The nanobody in this study covered a patch of β-strands and adjoining loops on an ATP synthase F1 delta/epsilon subunit N-terminal domain-containing protein from the Microgenomates group. All structures and effects on binding described here came from a prediction model, not from laboratory tests.

Target sequence: MISTLHVNIKAKDRIIYEGDVTAVTSFNDIGLFDILPLHENFISIVKNKVILHKNDAQREFKIEAGVLKVRDNKVNIYIGH

Starting nanobody: QVQLQESGGGLVQAGGSLRLSCAASGTFSSLSIEGWYRQAPGKERELVASIDTTGYPLYADSVKGRFTISRDNAKNTVYLQMNSLKPEDTAVYYCAVLQVDEDDESKFYKYWGQGTQVTVSS

The two are predicted to dock like this:
Amino acid sequence: MISTLHVNIKAKDRIIYEGDVTAVTSFNDIGLFDILPLHENFISIVKNKVILHKNDAQREFKIEAGVLKVRDNKVNIYIGH
Amino acid sequence: QVQLQESGGGLVQAGGSLRLSCAASGTFSSLSIEGWYRQAPGKERELVASIDTTGYPLYADSVKGRFTISRDNAKNTVYLQMNSLKPEDTAVYYCAVLQVDEDDESKFYKYWGQGTQVTVSS
């Protein structure tokens, strides 16, 4: 049973976070959205913050803007500045 | 580098349907998100629907179940089928394309069409 997804949060020249989480939450122009394990392929802008969920725990990364890409149970998030 | 040509707007009675088209030309990156925004008088421009290069659609809550976004890759055209139109849908509708930079995946560029008026009478 797949209960996690692999997340990379990257800036231009460095890795900000890499690990397995139970869900990712962020914001685009529609509003708040969630990525759960086995999510369909998806590309979105992200703004405001990225929230990583590990079961009952959360970790937040404040961001200005970036691009989120979902494929093969992986989430790659590229943030600017 | 991207040119957008909108069509399909007009005047329609409440409950009616319209289909907007956005033909795109120019140089495209391999990753893009295409969509429709609208702006009513005195309101901020809001995202109505978008579709990315994987074909995944997003809809604003106010239009879910009534509007459908789709893409014809052969014609490089994005459509917005608008059914069950309400007077509240009256706005200028803008086609938009977001392209991810080929060298810096954190950067994107937004391109806008000229807008097409949709007016829904009661």

Residues are numbered sequentially along each chain, without an antibody numbering scheme. At the outset, the binder's CDR1 and CDR2 gathered around target Ile43, while CDR3 lay across target Ile45, Val67 and Tyr78. Binder Tyr37 hydrogen-bonded to target Asp29, and binder Lys110 formed a salt bridge with it. Each trial mutated the parent, meaning the best design so far.

The first trial changed binder Asp52 to Glu and Tyr56 to Gln in CDR2. Asp52 touched target Ile43 and hydrogen-bonded to its backbone, while Tyr56 rested against target His39, Glu40 and Phe42. The predicted verdict was a greatly impaired binder. The variant could not be placed reliably, and either the longer acid or the missing ring might have been responsible.

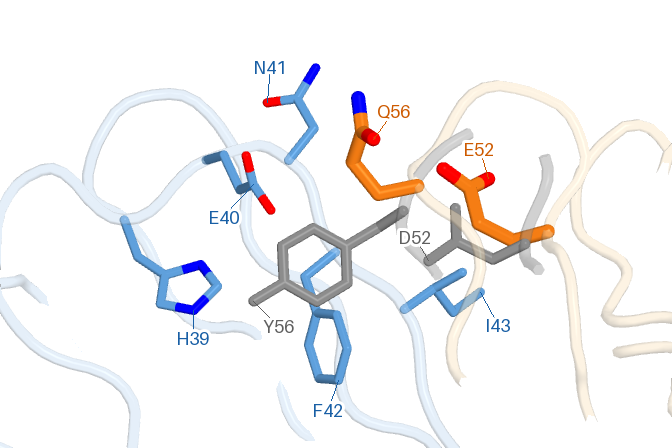
Tyr56 to Gln and Asp52 to Glu near target His39 to Ile43, with old side chains gray, new ones orange and target residues blue. In every panel, a dashed line is a polar contact in that particular model; only those that persist from model to model count as bonds in the text.

Trial 2 changed binder Leu98 to Phe, at a CDR3 position that contacted target Ile45. In the computational screen, this was predicted to weaken binding. No dependable complex emerged. Both residues are hydrophobic, so the rigid ring may have fitted less well than leucine.

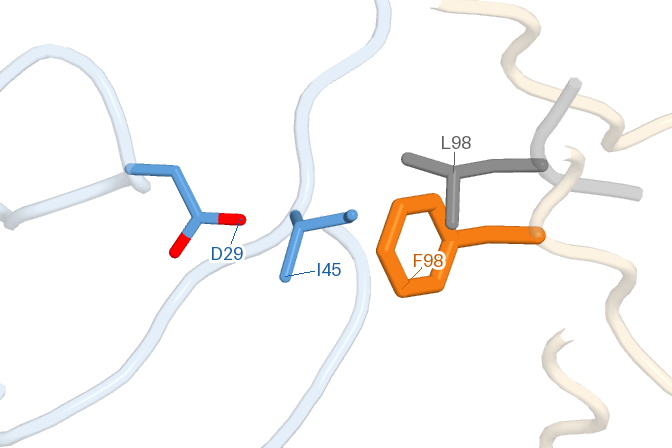
Leu98 to Phe beside target Asp29 and Ile45.

Trial 3 combined binder Thr53 to Asn with Phe108 to Trp. Thr53 grazed target Ile43, and Phe108 lay against target Val67. Relative to the parent, the modelled association was much weaker. The binding geometry was uncertain, so crowding by the larger indole was only one possible cause.

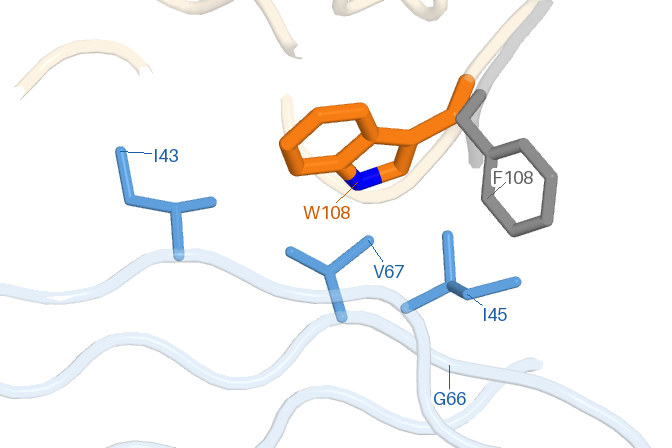
Phe108 to Trp, overlaid on the parent's pose, with target Ile43, Ile45, Gly66 and Val67.

Trial 4 made binder Tyr56 to His and Asp104 to Gln, replacing the ring beside target His39, Glu40 and Phe42 and an acid that brushed target Lys12. The computed call was weakened binding. Again the placement was unreliable. Histidine's smaller, more polar ring may have covered that loop poorly, though removing a negative charge near lysine could also have mattered.

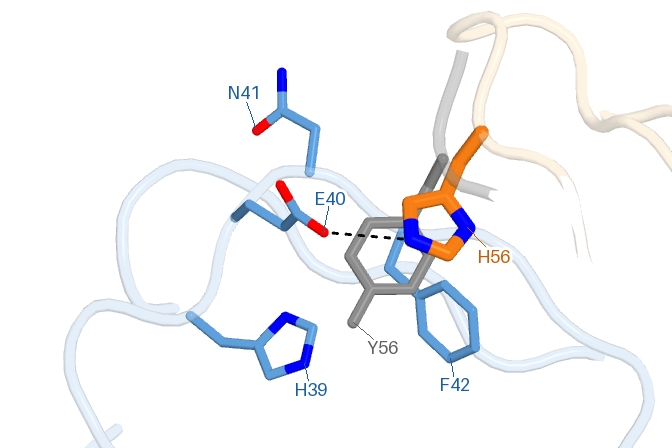
Tyr56 to His beside target His39, Glu40, Asn41 and Phe42.

Trial 5 paired binder Leu31 to Ile in CDR1 with Ser106 to Thr in CDR3. Leu31 contacted target Ile43, while Ser106 only skimmed target Tyr78, Ile79 and Gly80. Grafting these onto the parent improved its predicted grip, and the variant became the new parent. Ile31 stayed on Ile43, while Thr106 settled against target Ala11, Lys12 and Ile79 and hydrogen-bonded to His81 through both backbone and side chain. Binder Phe108 also reached target Gly80, although binder Thr54 lost its hydrogen bond to the target Asn41 backbone. Threonine keeps serine's hydroxyl and adds a methyl group, which plausibly seated the loop better, but either mutation could have contributed.

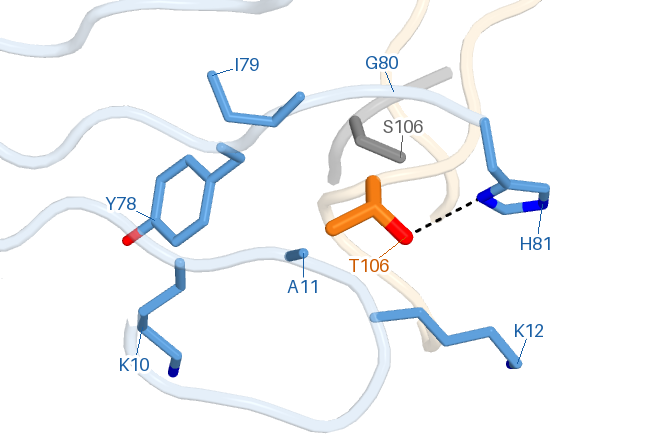
Ser106 to Thr among target Lys10 to Lys12 and Tyr78 to His81.

Trial 6 changed binder Gln99 to Asn and Asp103 to Arg, both CDR3 positions without lasting target contact. The prediction this time was an improved binder, and both mutations were carried forward. Neither new residue engaged the target consistently, so the contacts did not explain the gain.

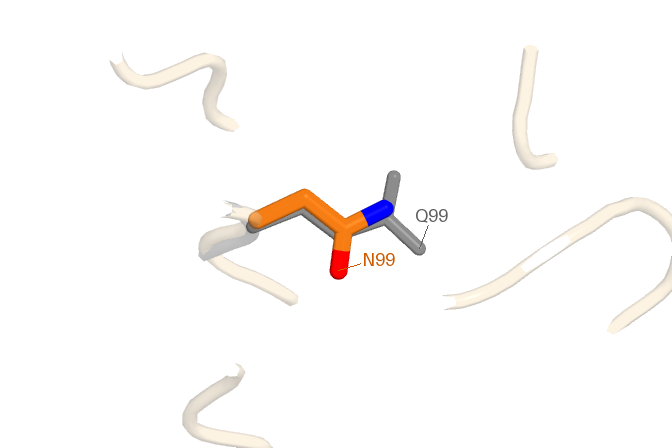
Gln99 to Asn, with no target residue near enough to draw.

Trial 7 changed binder Leu58 to Glu, where the CDR2 leucine leaned on target Phe42. The screen predicted a steep drop in binding, and it produced no trustworthy arrangement of the chains. Burying a carboxylate against a phenyl ring means stripping away its water without supplying a polar partner, a likely reason for the loss.

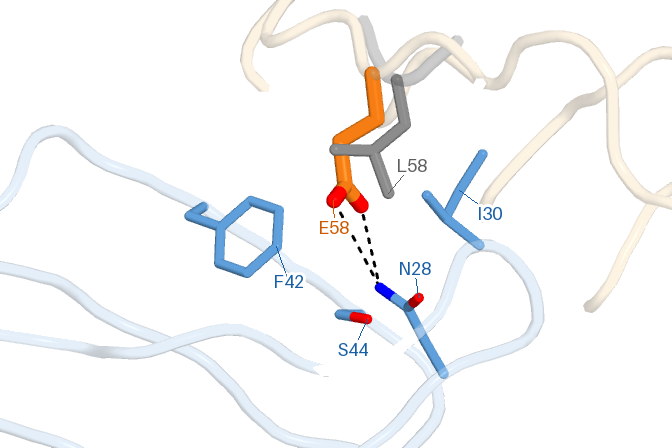
Leu58 to Glu near target Asn28, Ile30, Phe42 and Ser44.

Trial 8 introduced binder Tyr56 to Arg and Glu105 to Phe. Tyr56 covered target Glu40 and Phe42, and Glu105 touched target Tyr78. Compared with the parent, the predicted association weakened sharply. Arg56 formed a salt bridge with Glu40 and a hydrogen bond to the target Asn41 backbone but left Phe42, while Phe105 remained against Tyr78. Exposed salt bridges often contribute little, and this one may not have repaid the lost aromatic contact. Removing the acid at 105 may also have hurt.

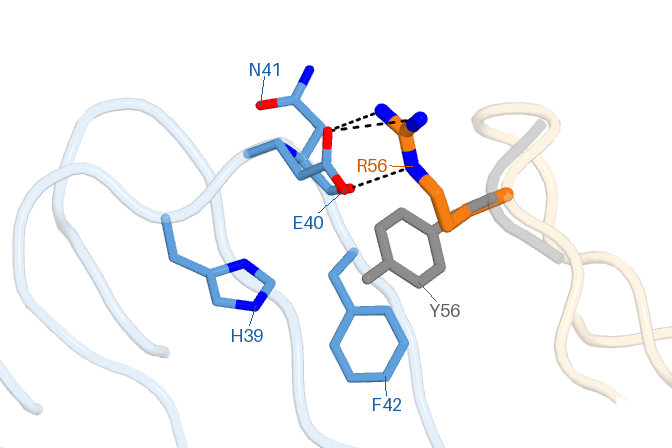
Tyr56 to Arg beside target His39, Glu40, Asn41 and Phe42.

Trial 9 returned binder Ile31 to Leu and changed Asp104 to Glu. Ile31 sat on target Ile43, and Asp104 lightly touched target Lys12 and His81. The model called binding weaker than the parent's. Leu31 shifted to target Lys69 and Tyr78, and Glu104 hydrogen-bonded to His81. Binder Thr106 lost its side-chain bond to that histidine, despite gaining a backbone-to-backbone one and a contact with Tyr78. Leaving Ile43 or rearranging the bonds at His81 could each have been costly.

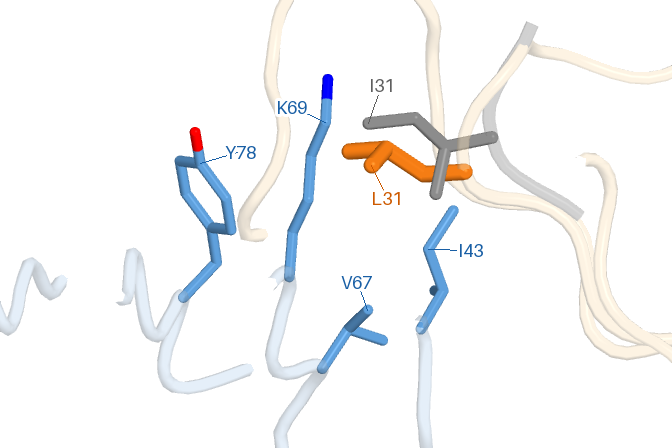
Ile31 to Leu with target Ile43, Val67, Lys69 and Tyr78.

Trial 10 changed only binder Tyr56 to Met, at the contact with target Glu40 and Phe42. This substitution loosened the modelled grip. Met56 still reached both residues, which suggested that hydrophobic contact alone was not enough and that tyrosine's broad, rigid ring suited the loop better than a flexible chain.

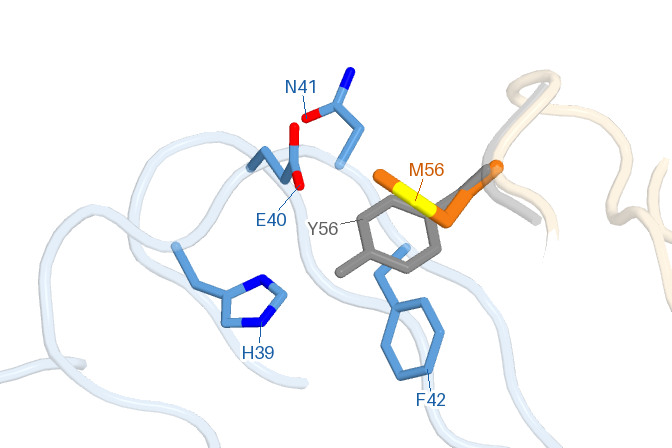
Tyr56 to Met beside target His39, Glu40, Asn41 and Phe42.

Trial 11 changed binder Asp52 to Asn, at the hydrogen bond to the target Ile43 backbone. The verdict from the model was a severely impaired binder, with no well-defined position on the target. Asparagine is nearly the same size as aspartate but neutral, pointing to a need for the carboxylate, a stronger hydrogen-bond acceptor.

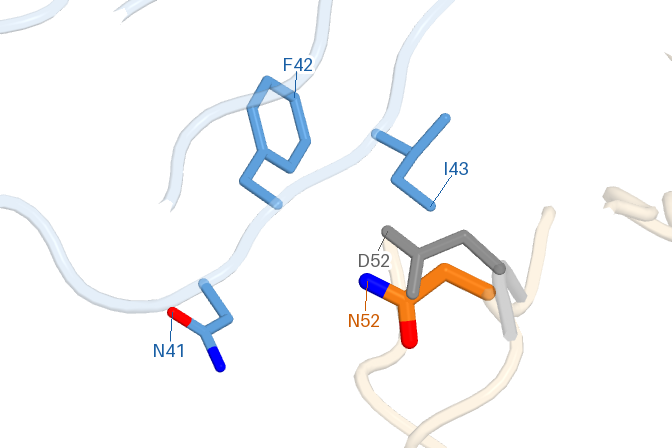
Asp52 to Asn, superimposed on the parent's pose, with target Asn41, Phe42 and Ile43.

Trial 12 made binder Thr54 to Ser and Thr106 to Ser. Thr54 contacted target Asn41 and Ile43, while Thr106 touched target Ala11 and Ile79 and bonded to His81. The pair was predicted to weaken binding greatly. Ser54 only grazed its neighbours, and Ser106 lay against target Tyr78 and Ile79 without the His81 bonds. Binder Glu105 gained a salt bridge to target Lys69 and a hydrogen bond to Tyr78, apparently too little compensation. Each mutation removed a methyl group that probably helped fill the interface.

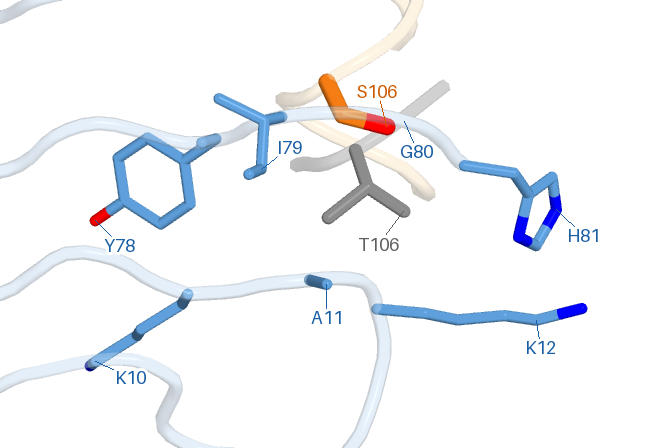
Thr106 to Ser among target Lys10 to Lys12 and Tyr78 to His81.

Trial 13 combined binder Asp52 to Tyr with Phe108 to Tyr. Asp52 held the target Ile43 backbone, and Phe108 lay over target Ala65, Gly66, Val67 and Gly80. Against the parent, the computed association was far weaker, and no reliable complex formed. Losing the carboxylate could have sufficed, given the asparagine result, so the effect of the added hydroxyl at 108 remained unknown.

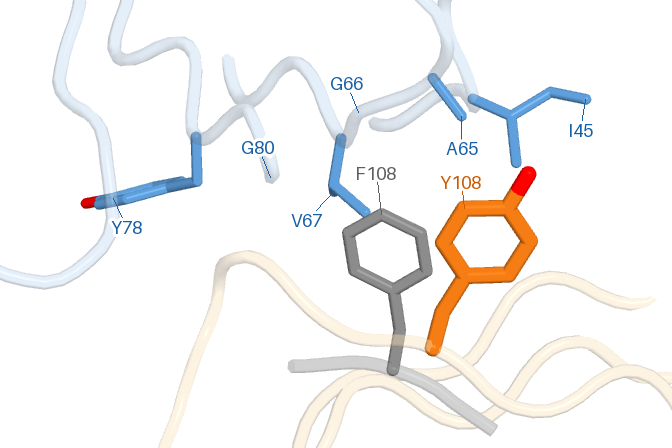
Phe108 to Tyr with target Ile45, Ala65 to Val67, Tyr78 and Gly80.

Trial 14 changed binder Asp52 to Glu alone, again at the contact and backbone hydrogen bond with target Ile43. The predicted call was improved binding, making this the parent. Glu52 preserved both interactions, and binder Ile33 gained contact with target Ile45. The extra methylene may have let the chains settle more comfortably while keeping the carboxylate. In hindsight, Tyr56 to Gln was the likelier culprit in trial 1, although that parent differed.

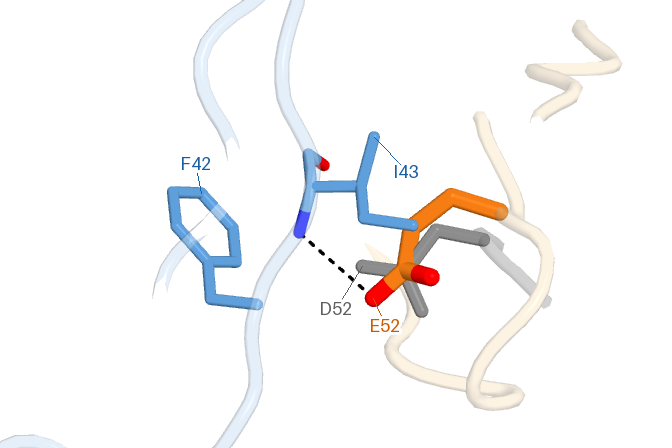
Asp52 to Glu beside target Phe42 and Ile43.

Trial 15 returned binder Glu52 to Asp and changed Thr54 to Ser. Both old residues touched target Ile43, and Thr54 also met Asn41. Together the mutations were predicted to loosen the grip markedly. Asp52 kept the backbone bond, but Ser54 retained only a faint touch on Asn41. The loss exceeded the preceding gain from glutamate, suggesting that serine carried its own cost.

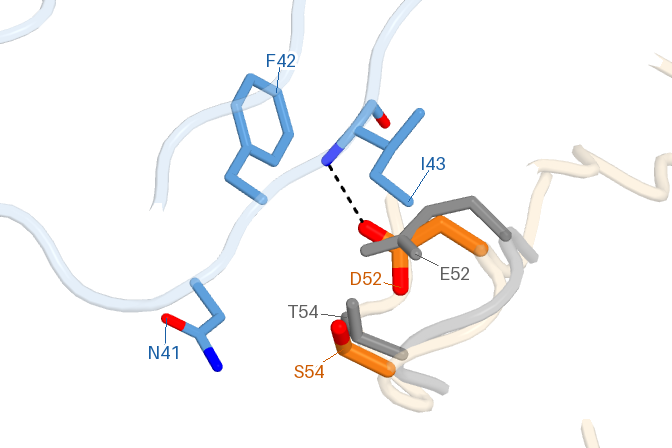
Glu52 to Asp and Thr54 to Ser beside target Asn41, Phe42 and Ile43.

Trial 16 changed binder Leu98 to Tyr and Phe108 to Gly. Leu98 contacted target Ile45, and Phe108 spanned target Gly66, Val67, Tyr78 and Gly80. The computed verdict was a much poorer binder. Tyr98 reached both Ile45 and Val67, but Gly108 made no stable contact, and binder Glu52 lost its backbone bond even as binder Lys110 regained its salt bridge to target Asp29. Glycines on a target leave room for a ring to lie close to the backbone, and removing Phe108 probably left that space unfilled. The ring at 98 may have added to the loss, as in trial 2.

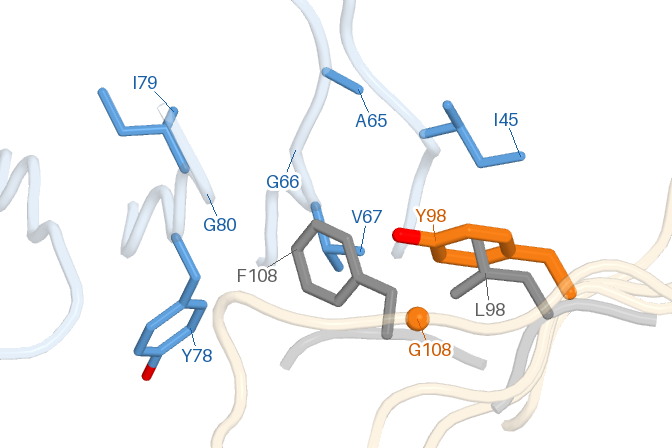
Phe108 to Gly and Leu98 to Tyr with target Ile45, Ala65 to Val67 and Tyr78 to Gly80.

Trial 17 paired binder Thr54 to Ser with Lys110 to Trp. Thr54 rested on target Asn41 and Ile43, while Lys110 had no persistent contact in this parent. The screen predicted weaker binding. Trp110 found target Ile45, but Ser54 merely brushed Asn41 and Phe42, and binder Leu58 moved from target Phe42 to Ile30. The new hydrophobic contact may have been outweighed by the disturbance in CDR2.

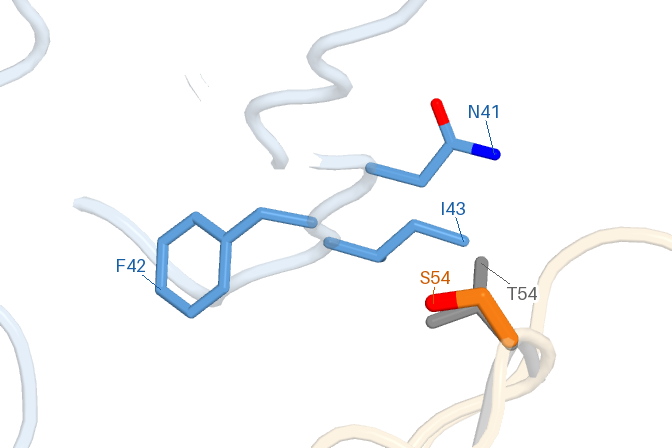
Thr54 to Ser near target Asn41, Phe42 and Ile43.

Trial 18 combined binder Thr54 to Ser, at the same Asn41 and Ile43 contact, with Lys107 to Asn, where the lysine grazed target His81. Relative to the parent, the modelled association weakened. Asn107 sat more closely against His81, while Ser54 again only skimmed Asn41 and Phe42. Serine at 54 was never tested alone, but every variant carrying it was predicted to bind less well, which implicated the missing methyl group.

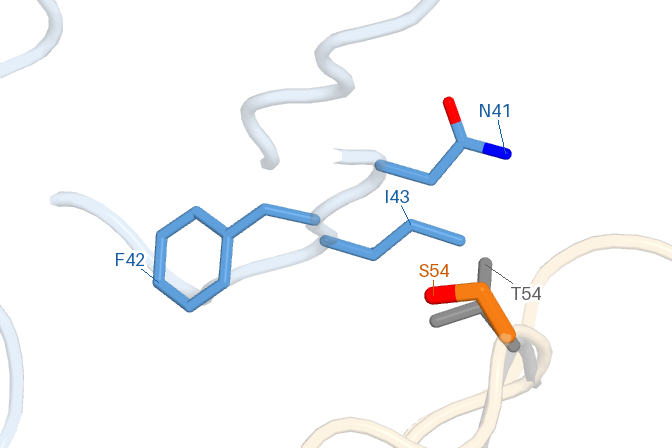
Thr54 to Ser alongside target Asn41, Phe42 and Ile43.

The best design overall came from trial 14 and carried Leu31 to Ile, Asp52 to Glu, Gln99 to Asn, Asp103 to Arg and Ser106 to Thr. It was predicted to bind far better than the starting nanobody, with moderate confidence in the modelled interface.

Final nanobody: QVQLQESGGGLVQAGGSLRLSCAASGTFSSISIEGWYRQAPGKERELVASIETTGYPLYADSVKGRFTISRDNAKNTVYLQMNSLKPEDTAVYYCAVLNVDERDETKFYKYWGQGTQVTVSS

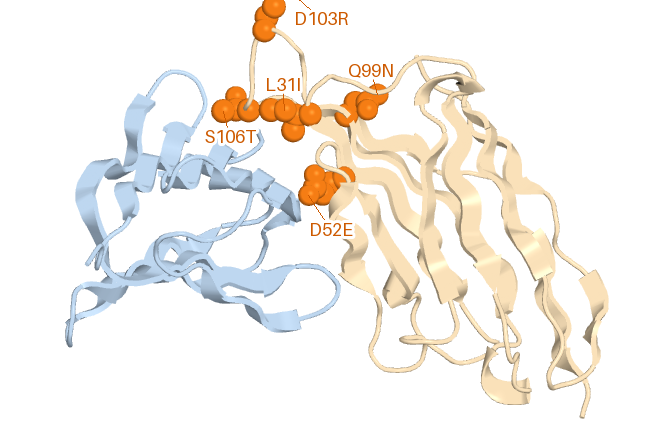
The whole final complex, with the target pale blue, the binder pale orange and side chains that differ from the start as orange spheres.

For this target, the predictions favored close coverage of the stretch from Glu40 to Ile45. On the binder, that meant an acid at 52, preferably glutamate, bonded to the target Ile43 backbone, with threonine at 54, tyrosine at 56 and a hydrophobic leucine at 58 against target Phe42. Binder Ile31, Ile33 and Leu98 supplied aliphatic contacts to target Ile43 and Ile45. In CDR3, the preferred design placed Phe108 over target Gly66, Val67 and Gly80, and Thr106 between target Ala11 and His81. Binder Tyr37, Leu47 and Val100 also contacted the target but were never varied.

The predictions argued against a neutral residue at 52, a charge at 58, a ring at 98 or replacing Tyr56. Less directly, because those mutations came in pairs, they disfavored serine at 54 or 106 and changes to Phe108. New salt bridges did not rescue variants that gave up close contacts, and the predicted gains at the interface came from small changes that preserved the existing chemistry.